The target was the nitrogen regulatory IIA protein of the phosphotransferase system from Luminiphilus syltensis.

Target sequence: MWRVEVSSKKRIFELAAEQIAEVEPDLSDDDIYTQLLAREKLGTTGLGQGVAIPHCRVEGCAQPLGCLITLDQAIPFDAPDNVPVDLLFVLLVPLEATQEHLDILAELAGRFSDPAYCSALRNAHSSADLLDSAVHSEAA

Starting minibinder: SPAEYIEVARVPGGPLIFEALDELFEAEREAERRGGSERELERLRRAKYAVAAEALRRFAESLQ

In silico complex, binder last:
């Protein structure tokens, strides 16, 4: 159980790190991987309902980056509801980013809490479909 | 590869989103440690979903 889970998380973090480094050549894929794994060891970034939001700070990151991944087969992620994850959004931010005072509101409308939104993202078959789903998430 | 789809883009305002996510994850862990109600835990989880959805919205706009 635990060995399979670690291998699955490790593989996804490696893939994300490689893809981000292809877009941002100044970033080290080894460093991204190491920082994602270090953050995950503090506690799962699984949100439940098959969604995870891995995140970390990375040296040399010029601007915040996201990496959206959908998986053909969901992987164990230690999410609070024990549902395997097949939709991941990785968030990278600059190491030197200044934290500003922000009142974080629990009342922000949660698109990931909308089953129709999540279903549309999981069923996307191209960048165009995925983008359309993310922009037009206000389905009735 | 194991991924069906993978895409990279900018996330404007990402540092504030990052801090909000970490604060909410920590608040959830703290509430679990002190035996917080299912209602309190659900509200924290919904807040995390809301912040994550905003991050994804900004990501999607950057792809355009």
């Amino acid at each position: 159980m635990w060995r399979v889970e670690v291998s699955s998380k490790k593989r996804i973090f490696e893939l994300a790190a490689e893809q981000i480094a292809e877009v941002e050549p100044d970033l080290s894929d080894d460093d991204i991987y190491t920082q994602l794994l270090a953050r995950e060891k503090l506690g799962t970034t699984g949100l439940g309902q098959g969604v995870a939001i891995p995140h970390c700070r990375v040296e040399g990151c010029a601007q915040p980056l996201g990496c959206l991944i959908t998986l053909d087969q969901a992987i164990p992620f230690d999410a609070p509801d024990n549902v395997p994850v097949d939709l991941l959004f990785v968030l990278l931010v600059p190491l030197e980013a200044t934290q500003e005072h922000l009142d974080i509101l629990a009342e922000l409308a949660g698109r990931f809490s909308d089953p129709a939104y999540c279903s549309a993202l999981r069923n996307a078959h191209s960048s165009a479909d995925l983008l359309d789903s993310a922009v037009h998430s206000e389905a009735a | 590869s194991p991924a069906e789809y993978i895409e990279v883009a900018r996330v404007p305002g990402g540092p504030l989103i990052f801090e909000a996510l970490d604060e909410l994850f920590e608040a959830e862990r703290e509430a679990e440690r002190r035996g917080g109600s299912e209602r309190e835990l659900e509200r924290l989880r919904r807040a995390k979903y809301a912040v994550a959805a905003e991050a994804l919205r900004r990501f999607a706009e950057s792809l355009q």

All structures and changes in binding described here were computed, not measured.

## Trial 1

The binder received tryptophan in place of Gly14, a first-helix residue that grazed target Pro64, Leu91 and Val93. Predicted recognition of the target was far poorer than in the incumbent, the best design so far and here the starting one. No reliable pose emerged, probably because the indole could not fit the space beside the glycine.

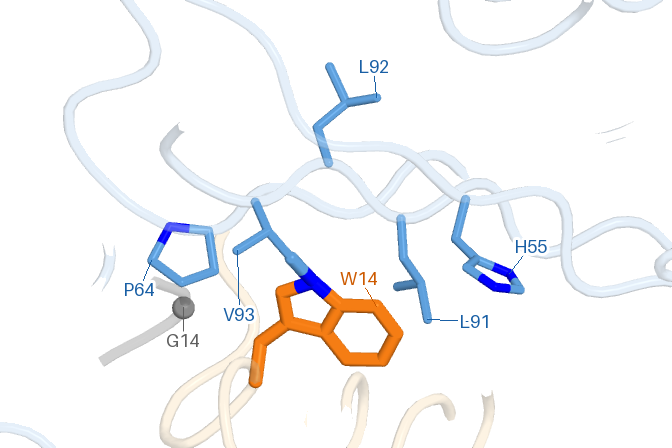
Tryptophan in place of Gly14 near target Pro64, Leu91 and Val93, with the old side chain gray, the new one orange and target residues blue. These views use one predicted model apiece and draw its polar contacts as dashes; the text goes by what most predictions agree on, which may be fewer bonds.

## Trial 2

The binder took isoleucine in place of Val11 and valine in place of Ala50. Loop residue Val11 had made a backbone hydrogen bond with target Pro64 and rested on Leu65, Phe89 and Leu91; Ala50, in the second helix, had no stable contact. The variant showed a loss of predicted affinity. Ile11 added target Gly66, and Val50 reached target Leu108 and Phe112, so the contacts did not explain the decline.

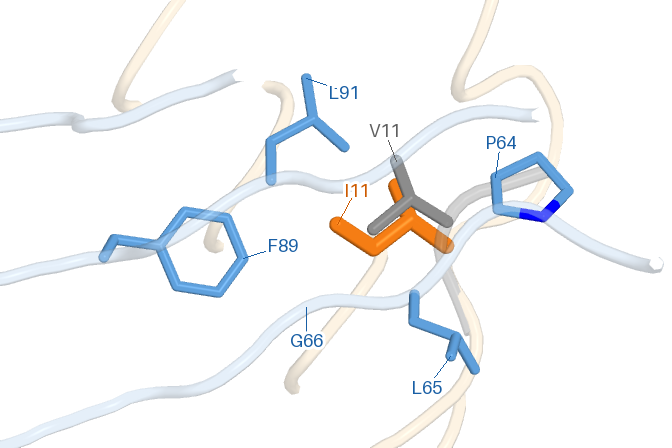
Isoleucine in place of Val11, with target Pro64, Leu65, Gly66, Phe89 and Leu91.

## Trial 3

The binder mutations were tyrosine in place of Glu4 and methionine in place of Glu28. Glu4, on the strand, had shared a backbone hydrogen bond with target Thr70 and lain near the like-charged Asp72; Glu28, in the first helix, had brushed target Pro80. The variant underperformed the incumbent in the prediction. Tyr4 met target Val4 but lacked the backbone bond, and Met28 made no lasting contact. Weakened strand pairing may have contributed.

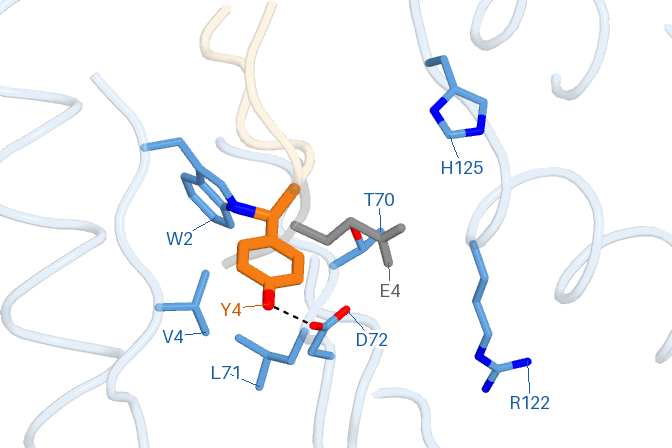
Tyrosine in place of Glu4, with target Val4, Thr70 and Asp72.

## Trial 4

The binder's second helix received isoleucine in place of Ala55, which had rested against target Phe89. The predicted affinity trailed that of the incumbent. Ile55 contacted target Ile53, Phe89 and Leu91, and the first helix also gained contacts. A branched side chain may nevertheless have crowded a site already filled by a methyl group.

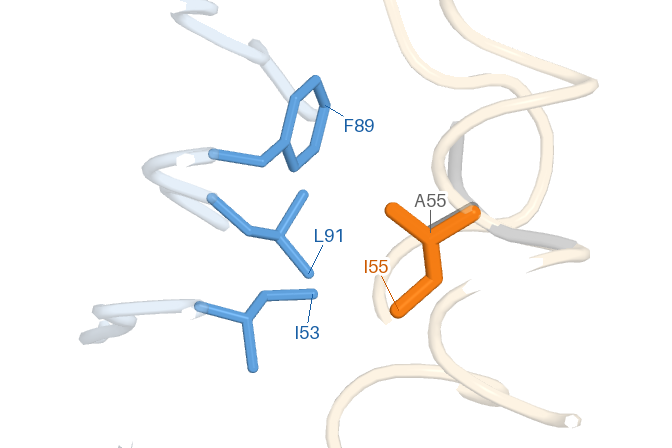
Isoleucine in place of Ala55, with target Ile53, Phe89 and Leu91 and the old binder overlaid on the new pose.

## Trial 5

The binder took serine in place of Glu4, the strand partner of target Thr70, and isoleucine in place of Ala52, which had only skimmed target Leu47 and Ile53 from the second helix. Neither variant nor incumbent was clearly the better predicted binder, and the incumbent stayed. Ser4 kept the backbone bond without a charge beside target Asp72, while Ile52 engaged target Leu47, Ile53 and Phe112. These apparently favorable changes brought no evident benefit.

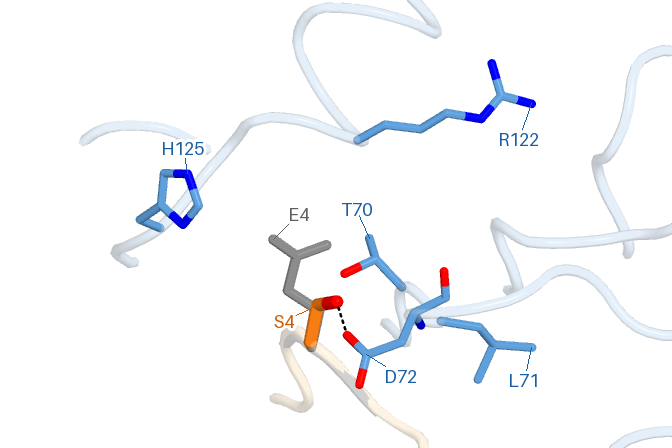
Serine in place of Glu4, with target Thr70, Leu71 and Asp72.

## Trial 6

The binder received phenylalanine in place of Ala52, whose methyl group scarcely reached target Leu47 and Ile53. Predicted recognition improved over the incumbent, and the mutation was carried forward. Phe52 packed against target Leu47, Val51, Ile53, Phe89 and Leu130. The ring probably filled a hydrophobic hollow that alanine left open and that isoleucine had occupied less completely.

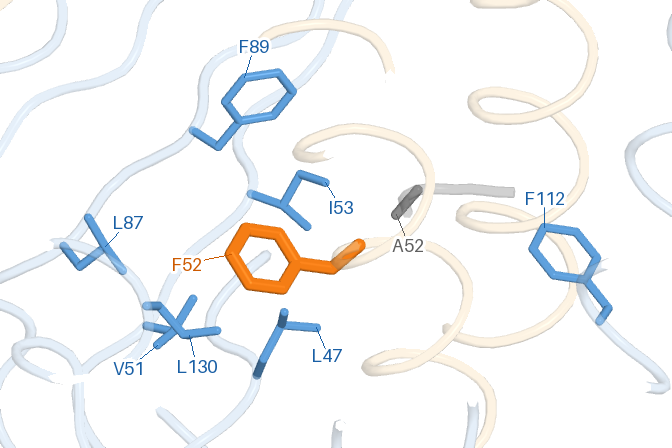
Phenylalanine in place of Ala52, with target Leu47, Val51, Ile53, Phe89 and Leu130.

## Trial 7

The binder's strand took glutamate in place of Val8, which had nestled against target Gln19, Ile20, Val23 and Cys67. A large loss of predicted affinity followed, with no dependable pose. Burying a carboxylate in these mostly nonpolar surroundings was probably costly, and glutamate also favors a strand less than valine does.

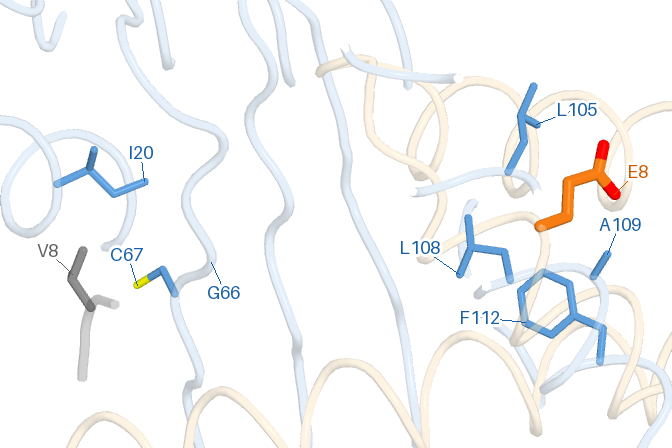
Glutamate in place of Val8, overlaid on the earlier pose, with target Ile20, Gly66 and Cys67.

## Trial 8

The binder mutations were isoleucine in place of Tyr5 and asparagine in place of Val11. Tyr5 had hydrogen-bonded to target Thr70 through its backbone, and Val11 had covered target Leu65, Phe89 and Leu91. The variant was predicted to underperform the incumbent severely and could not be placed reliably. A polar amide on that hydrophobic patch was a plausible cause, although the loss of the tyrosine could also have mattered.

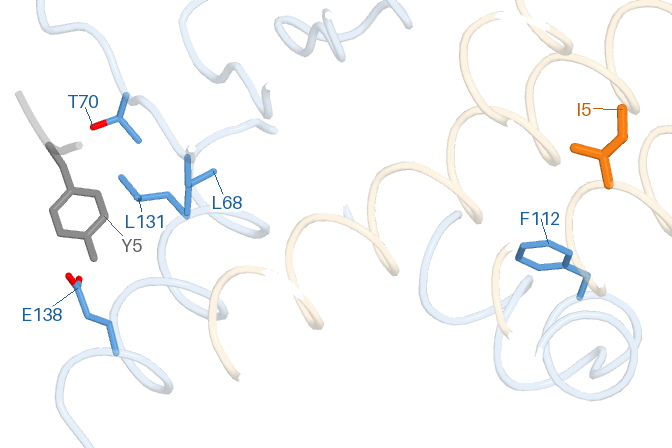
Isoleucine in place of Tyr5, overlaid on the earlier pose, with target Leu68 and Thr70.

## Trial 9

The binder's second helix received phenylalanine in place of Tyr49 and methionine in place of Ala60. Tyr49 had lain on target Leu47, Gln49 and Val51 and hydrogen-bonded to the Gly48 backbone; Ala60 had no persistent contact. The predicted affinity exceeded that of the incumbent, and both mutations were retained. Phe49 kept the packing and now rested on target Gly48 as well, while Met60 stayed off the target. The site may have preferred a wholly nonpolar ring, but an indirect effect of Met60 could not be excluded.

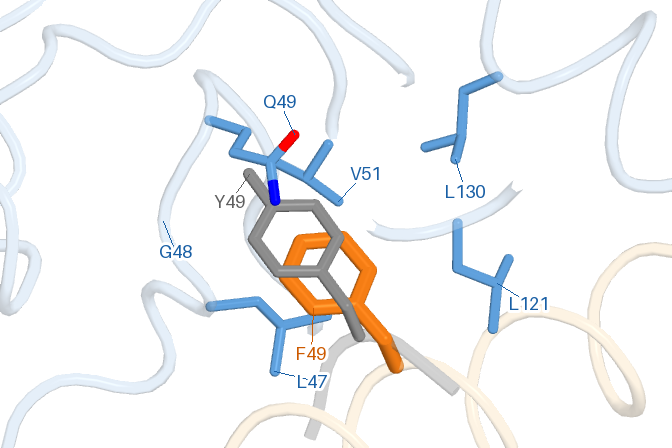
Phenylalanine in place of Tyr49, with target Leu47, Gly48, Gln49 and Val51.

## Trial 10

The binder took tyrosine in place of Ala3, a loop residue in faint contact with target Leu15, Ile69, Thr70 and Leu71. The prediction favored neither design, so the incumbent remained. Tyr3 leaned on target Leu15, a peripheral contact that seemed to add little.

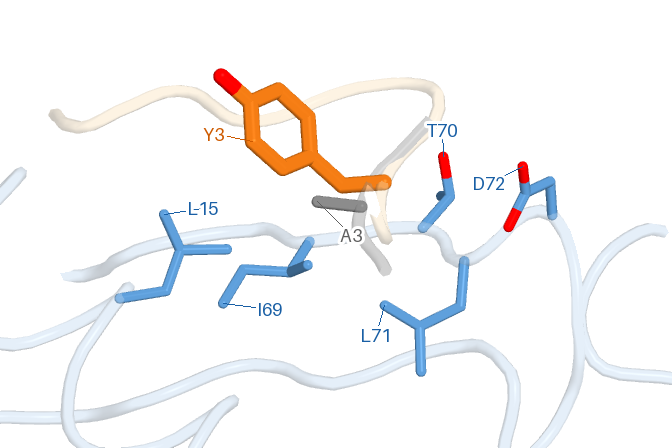
Tyrosine in place of Ala3, with target Leu15, Ile69, Thr70 and Leu71.

## Trial 11

The binder's first helix received valine in place of Pro15 and glutamate in place of Leu16. In the incumbent, these had contacted target Pro64 and Leu105, respectively. Predicted recognition improved, and the variant became the incumbent. Val15 met target Val93, Ala97, Thr98 and Gln99, while Glu16 met target Gln99, His101 and Ile104. Binder Glu19 and Glu23 also engaged target His101, the latter through a hydrogen bond. The pair probably seated the helix better against this largely polar loop, though their contributions were not separated.

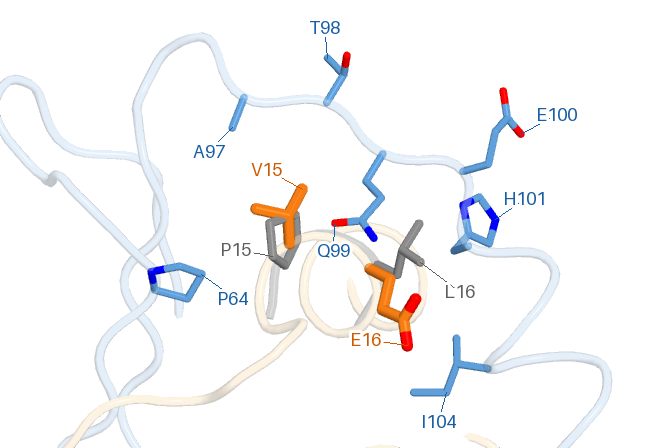
Valine in place of Pro15 and glutamate in place of Leu16, with target Ala97, Thr98, Gln99, His101 and Ile104.

## Trial 12

The binder mutations were tyrosine in place of Pro2 and proline in place of Phe25. Pro2, in the opening loop, had grazed target Arg11, Leu15, Leu71 and Asp72; Phe25, in the first helix, had pressed on target Thr45, Leu47, Ile53 and His55. Predicted affinity fell sharply, and no credible pose was found. Proline removed the aromatic ring and probably disrupted the helix, making it the likelier cause.

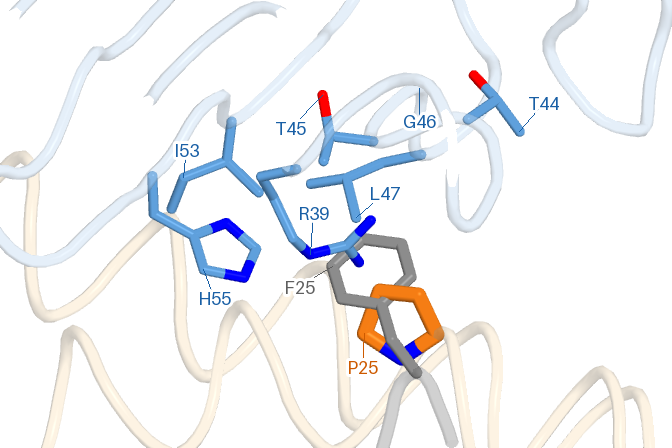
Proline in place of Phe25, overlaid on the earlier pose, with target Thr45, Leu47, Ile53 and His55.

## Trial 13

The binder took phenylalanine in place of Gly14 and valine in place of Ala53. Gly14 had lightly touched target Pro64, Leu91 and Val93, and Ala53, in the second helix, had brushed target Tyr117 and Ala134. The variant underperformed the incumbent in the prediction. Val53 remained marginal. Phe14 spread over target Pro64, Leu65, Gly66, Phe89 and Leu91, while binder Val11 lost its hydrophobic contacts. The ring appeared to displace Val11, and a new salt bridge from binder Arg10 to target Glu24 did not compensate.

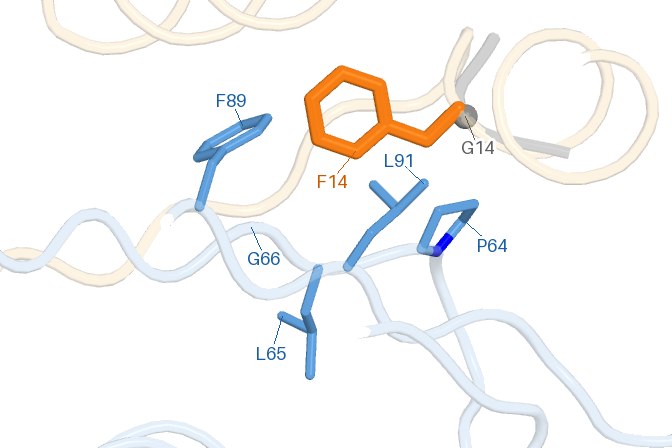
Phenylalanine in place of Gly14, with target Pro64, Leu65, Gly66, Phe89 and Leu91.

## Trial 14

The binder's strand received alanine in place of Glu7, which had formed a backbone hydrogen bond with target Leu68. The predicted affinity roughly equaled that of the incumbent, which was kept. Ala7 made the same bond, suggesting that the main chain did the work here.

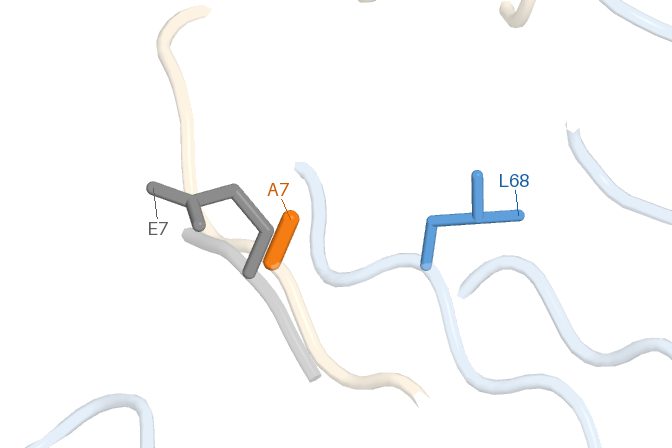
Alanine in place of Glu7, with target Leu68.

## Trial 15

The binder's second helix took arginine in place of Ala55 and isoleucine in place of Phe59. Both original residues had contacted target Phe89, and Phe59 had also covered Gly66 and Leu68. The incumbent was by far the better predicted binder, and the variant had no trustworthy pose. A long, charged side chain probably suited the snug nonpolar site of Ala55 poorly, although removing the Phe59 ring may have contributed.

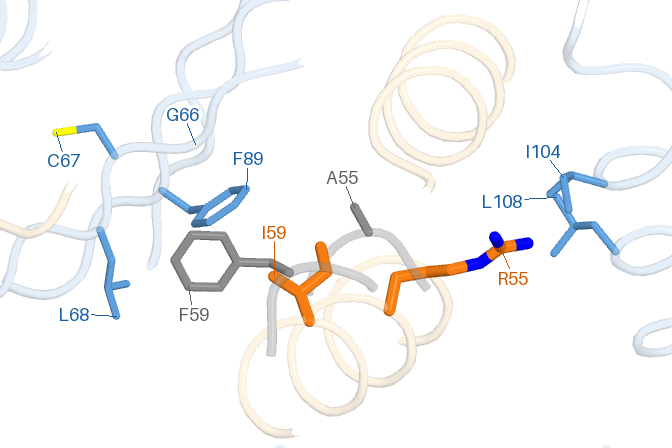
Arginine in place of Ala55 and isoleucine in place of Phe59, with target Gly66, Leu68 and Phe89.

## Trial 16

The binder mutations were lysine in place of Glu16 and tyrosine in place of Phe49. Glu16 had contacted target Gln99, His101 and Ile104, and Phe49 had rested on target Leu47, Gly48, Gln49, Val51 and Leu130. Predicted recognition was poorer than in the incumbent. Lys16 touched target Glu100 and Ile104, Tyr49 kept only target Leu47 and Val51, and binder Val15 and Glu19 lost contacts. Either the charge reversal or the restored hydroxyl could have loosened the fit.

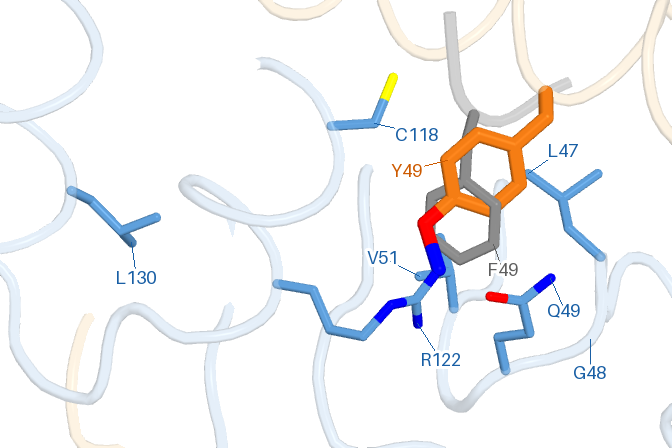
Tyrosine in place of Phe49, with target Leu47, Gly48, Gln49, Val51 and Leu130.

## Trial 17

The binder received methionine in place of Phe18 and glutamine in place of Arg46. Phe18, in the first helix, had lain against target His55, Cys56, Arg57 and Val93; Arg46, in the second, had touched target Phe112 near the like-charged Arg122. Predicted affinity was about level, and the incumbent stood. Met18 preserved the contacts and added target Leu91, while Gln46 still met target Phe112. A flexible hydrophobic chain apparently could substitute for the ring.

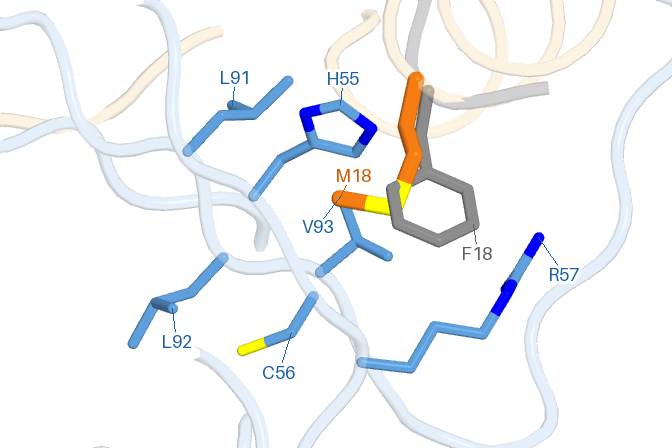
Methionine in place of Phe18, with target His55, Cys56, Arg57, Leu91 and Val93.

## Trial 18

The binder took tryptophan in place of Val8 and threonine in place of Phe49. Val8 had fitted against target Gln19, Ile20, Val23 and Cys67, and Phe49 against target Leu47, Gly48, Gln49, Val51 and Leu130. The variant was predicted to underperform the incumbent. Trp8 contacted target Val23, Leu65 and Cys67, but binder Tyr5, Ile6 and Val11 lost packing, and Thr49 merely grazed target Leu121. Tryptophan may have been too large and threonine too small.

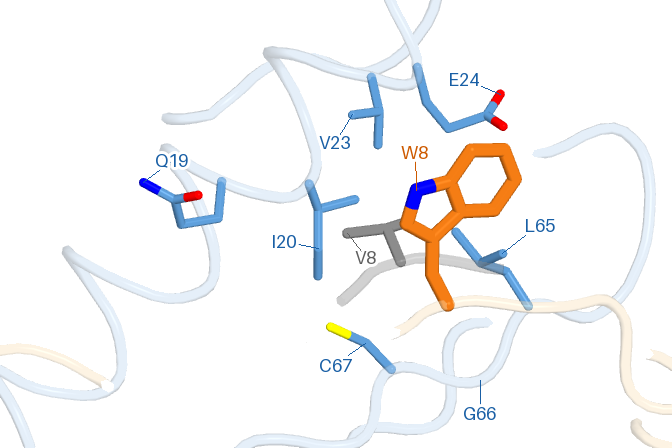
Tryptophan in place of Val8, with target Gln19, Ile20, Val23, Leu65 and Cys67.

## Trial 19

The binder received asparagine in place of Phe25, whose ring had sat on target Thr45, Leu47, Ile53 and His55. The predicted affinity trailed far behind that of the incumbent. The pose shifted, Asn25 only brushed target Thr44, Gly46 and Pro80, and binder Val11, Val15 and Glu16 lost contacts. The ring had probably anchored the whole first helix.

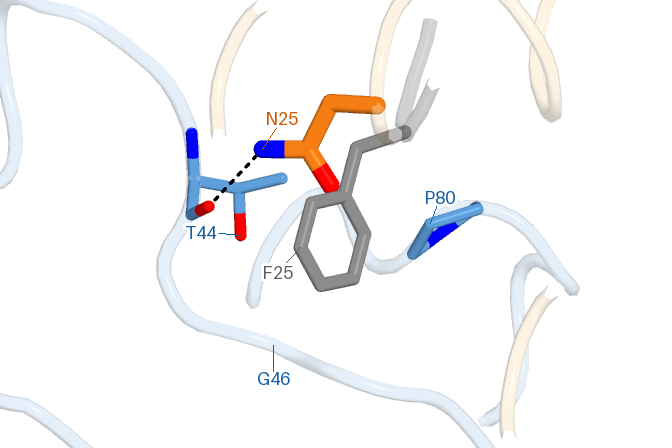
Asparagine in place of Phe25, with target Thr44, Gly46 and Pro80 and the old binder overlaid on the new pose.

## The final design

The best design overall came from trial 11 and carried Val15, Glu16, Phe49, Phe52 and Met60. It was predicted to bind far better than the starting design, with a confidently modelled interface.

Final sequence: SPAEYIEVARVPGGVEIFEALDELFEAEREAERRGGSERELERLRRAKFAVFAEALRRFMESLQ

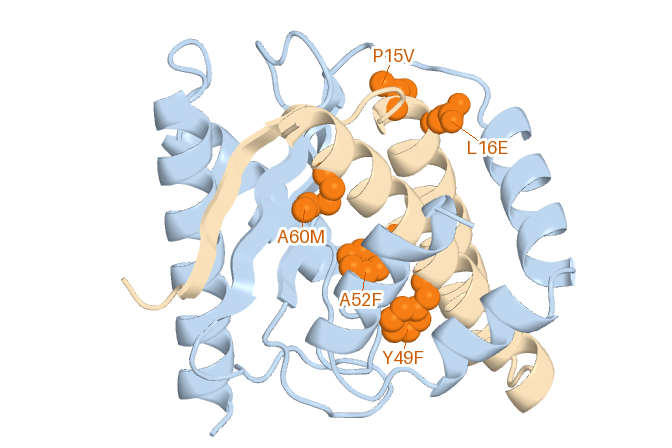
The final complex, with the target pale blue, the binder pale orange and side chains that differ from the start as orange spheres.

The predictions favored a binder strand paired through its backbone with target Gly66, Leu68 and Thr70. Binder positions 4 and 7 tolerated small side chains with that pairing intact, whereas positions 8 and 11 did best with compact, nonpolar valine.

Aromatic rings were favored around target Leu47, Val51 and Ile53. The clearest evidence supported phenylalanine at binder positions 25 and 52, while Phe49 was supported only by paired mutations. Binder Phe59 covered target Leu68 and Phe89, and position 18 accepted phenylalanine or methionine. Val15 and Glu16 together suited the target loop around Gln99 and His101.

The predictions disfavored bulk at binder Gly14 and Ala55, charge at position 8, and a polar or helix-breaking residue at position 25. Added contacts alone were a poor guide: a larger side chain helped where it appeared to fill an open hydrophobic site without displacing its neighbors.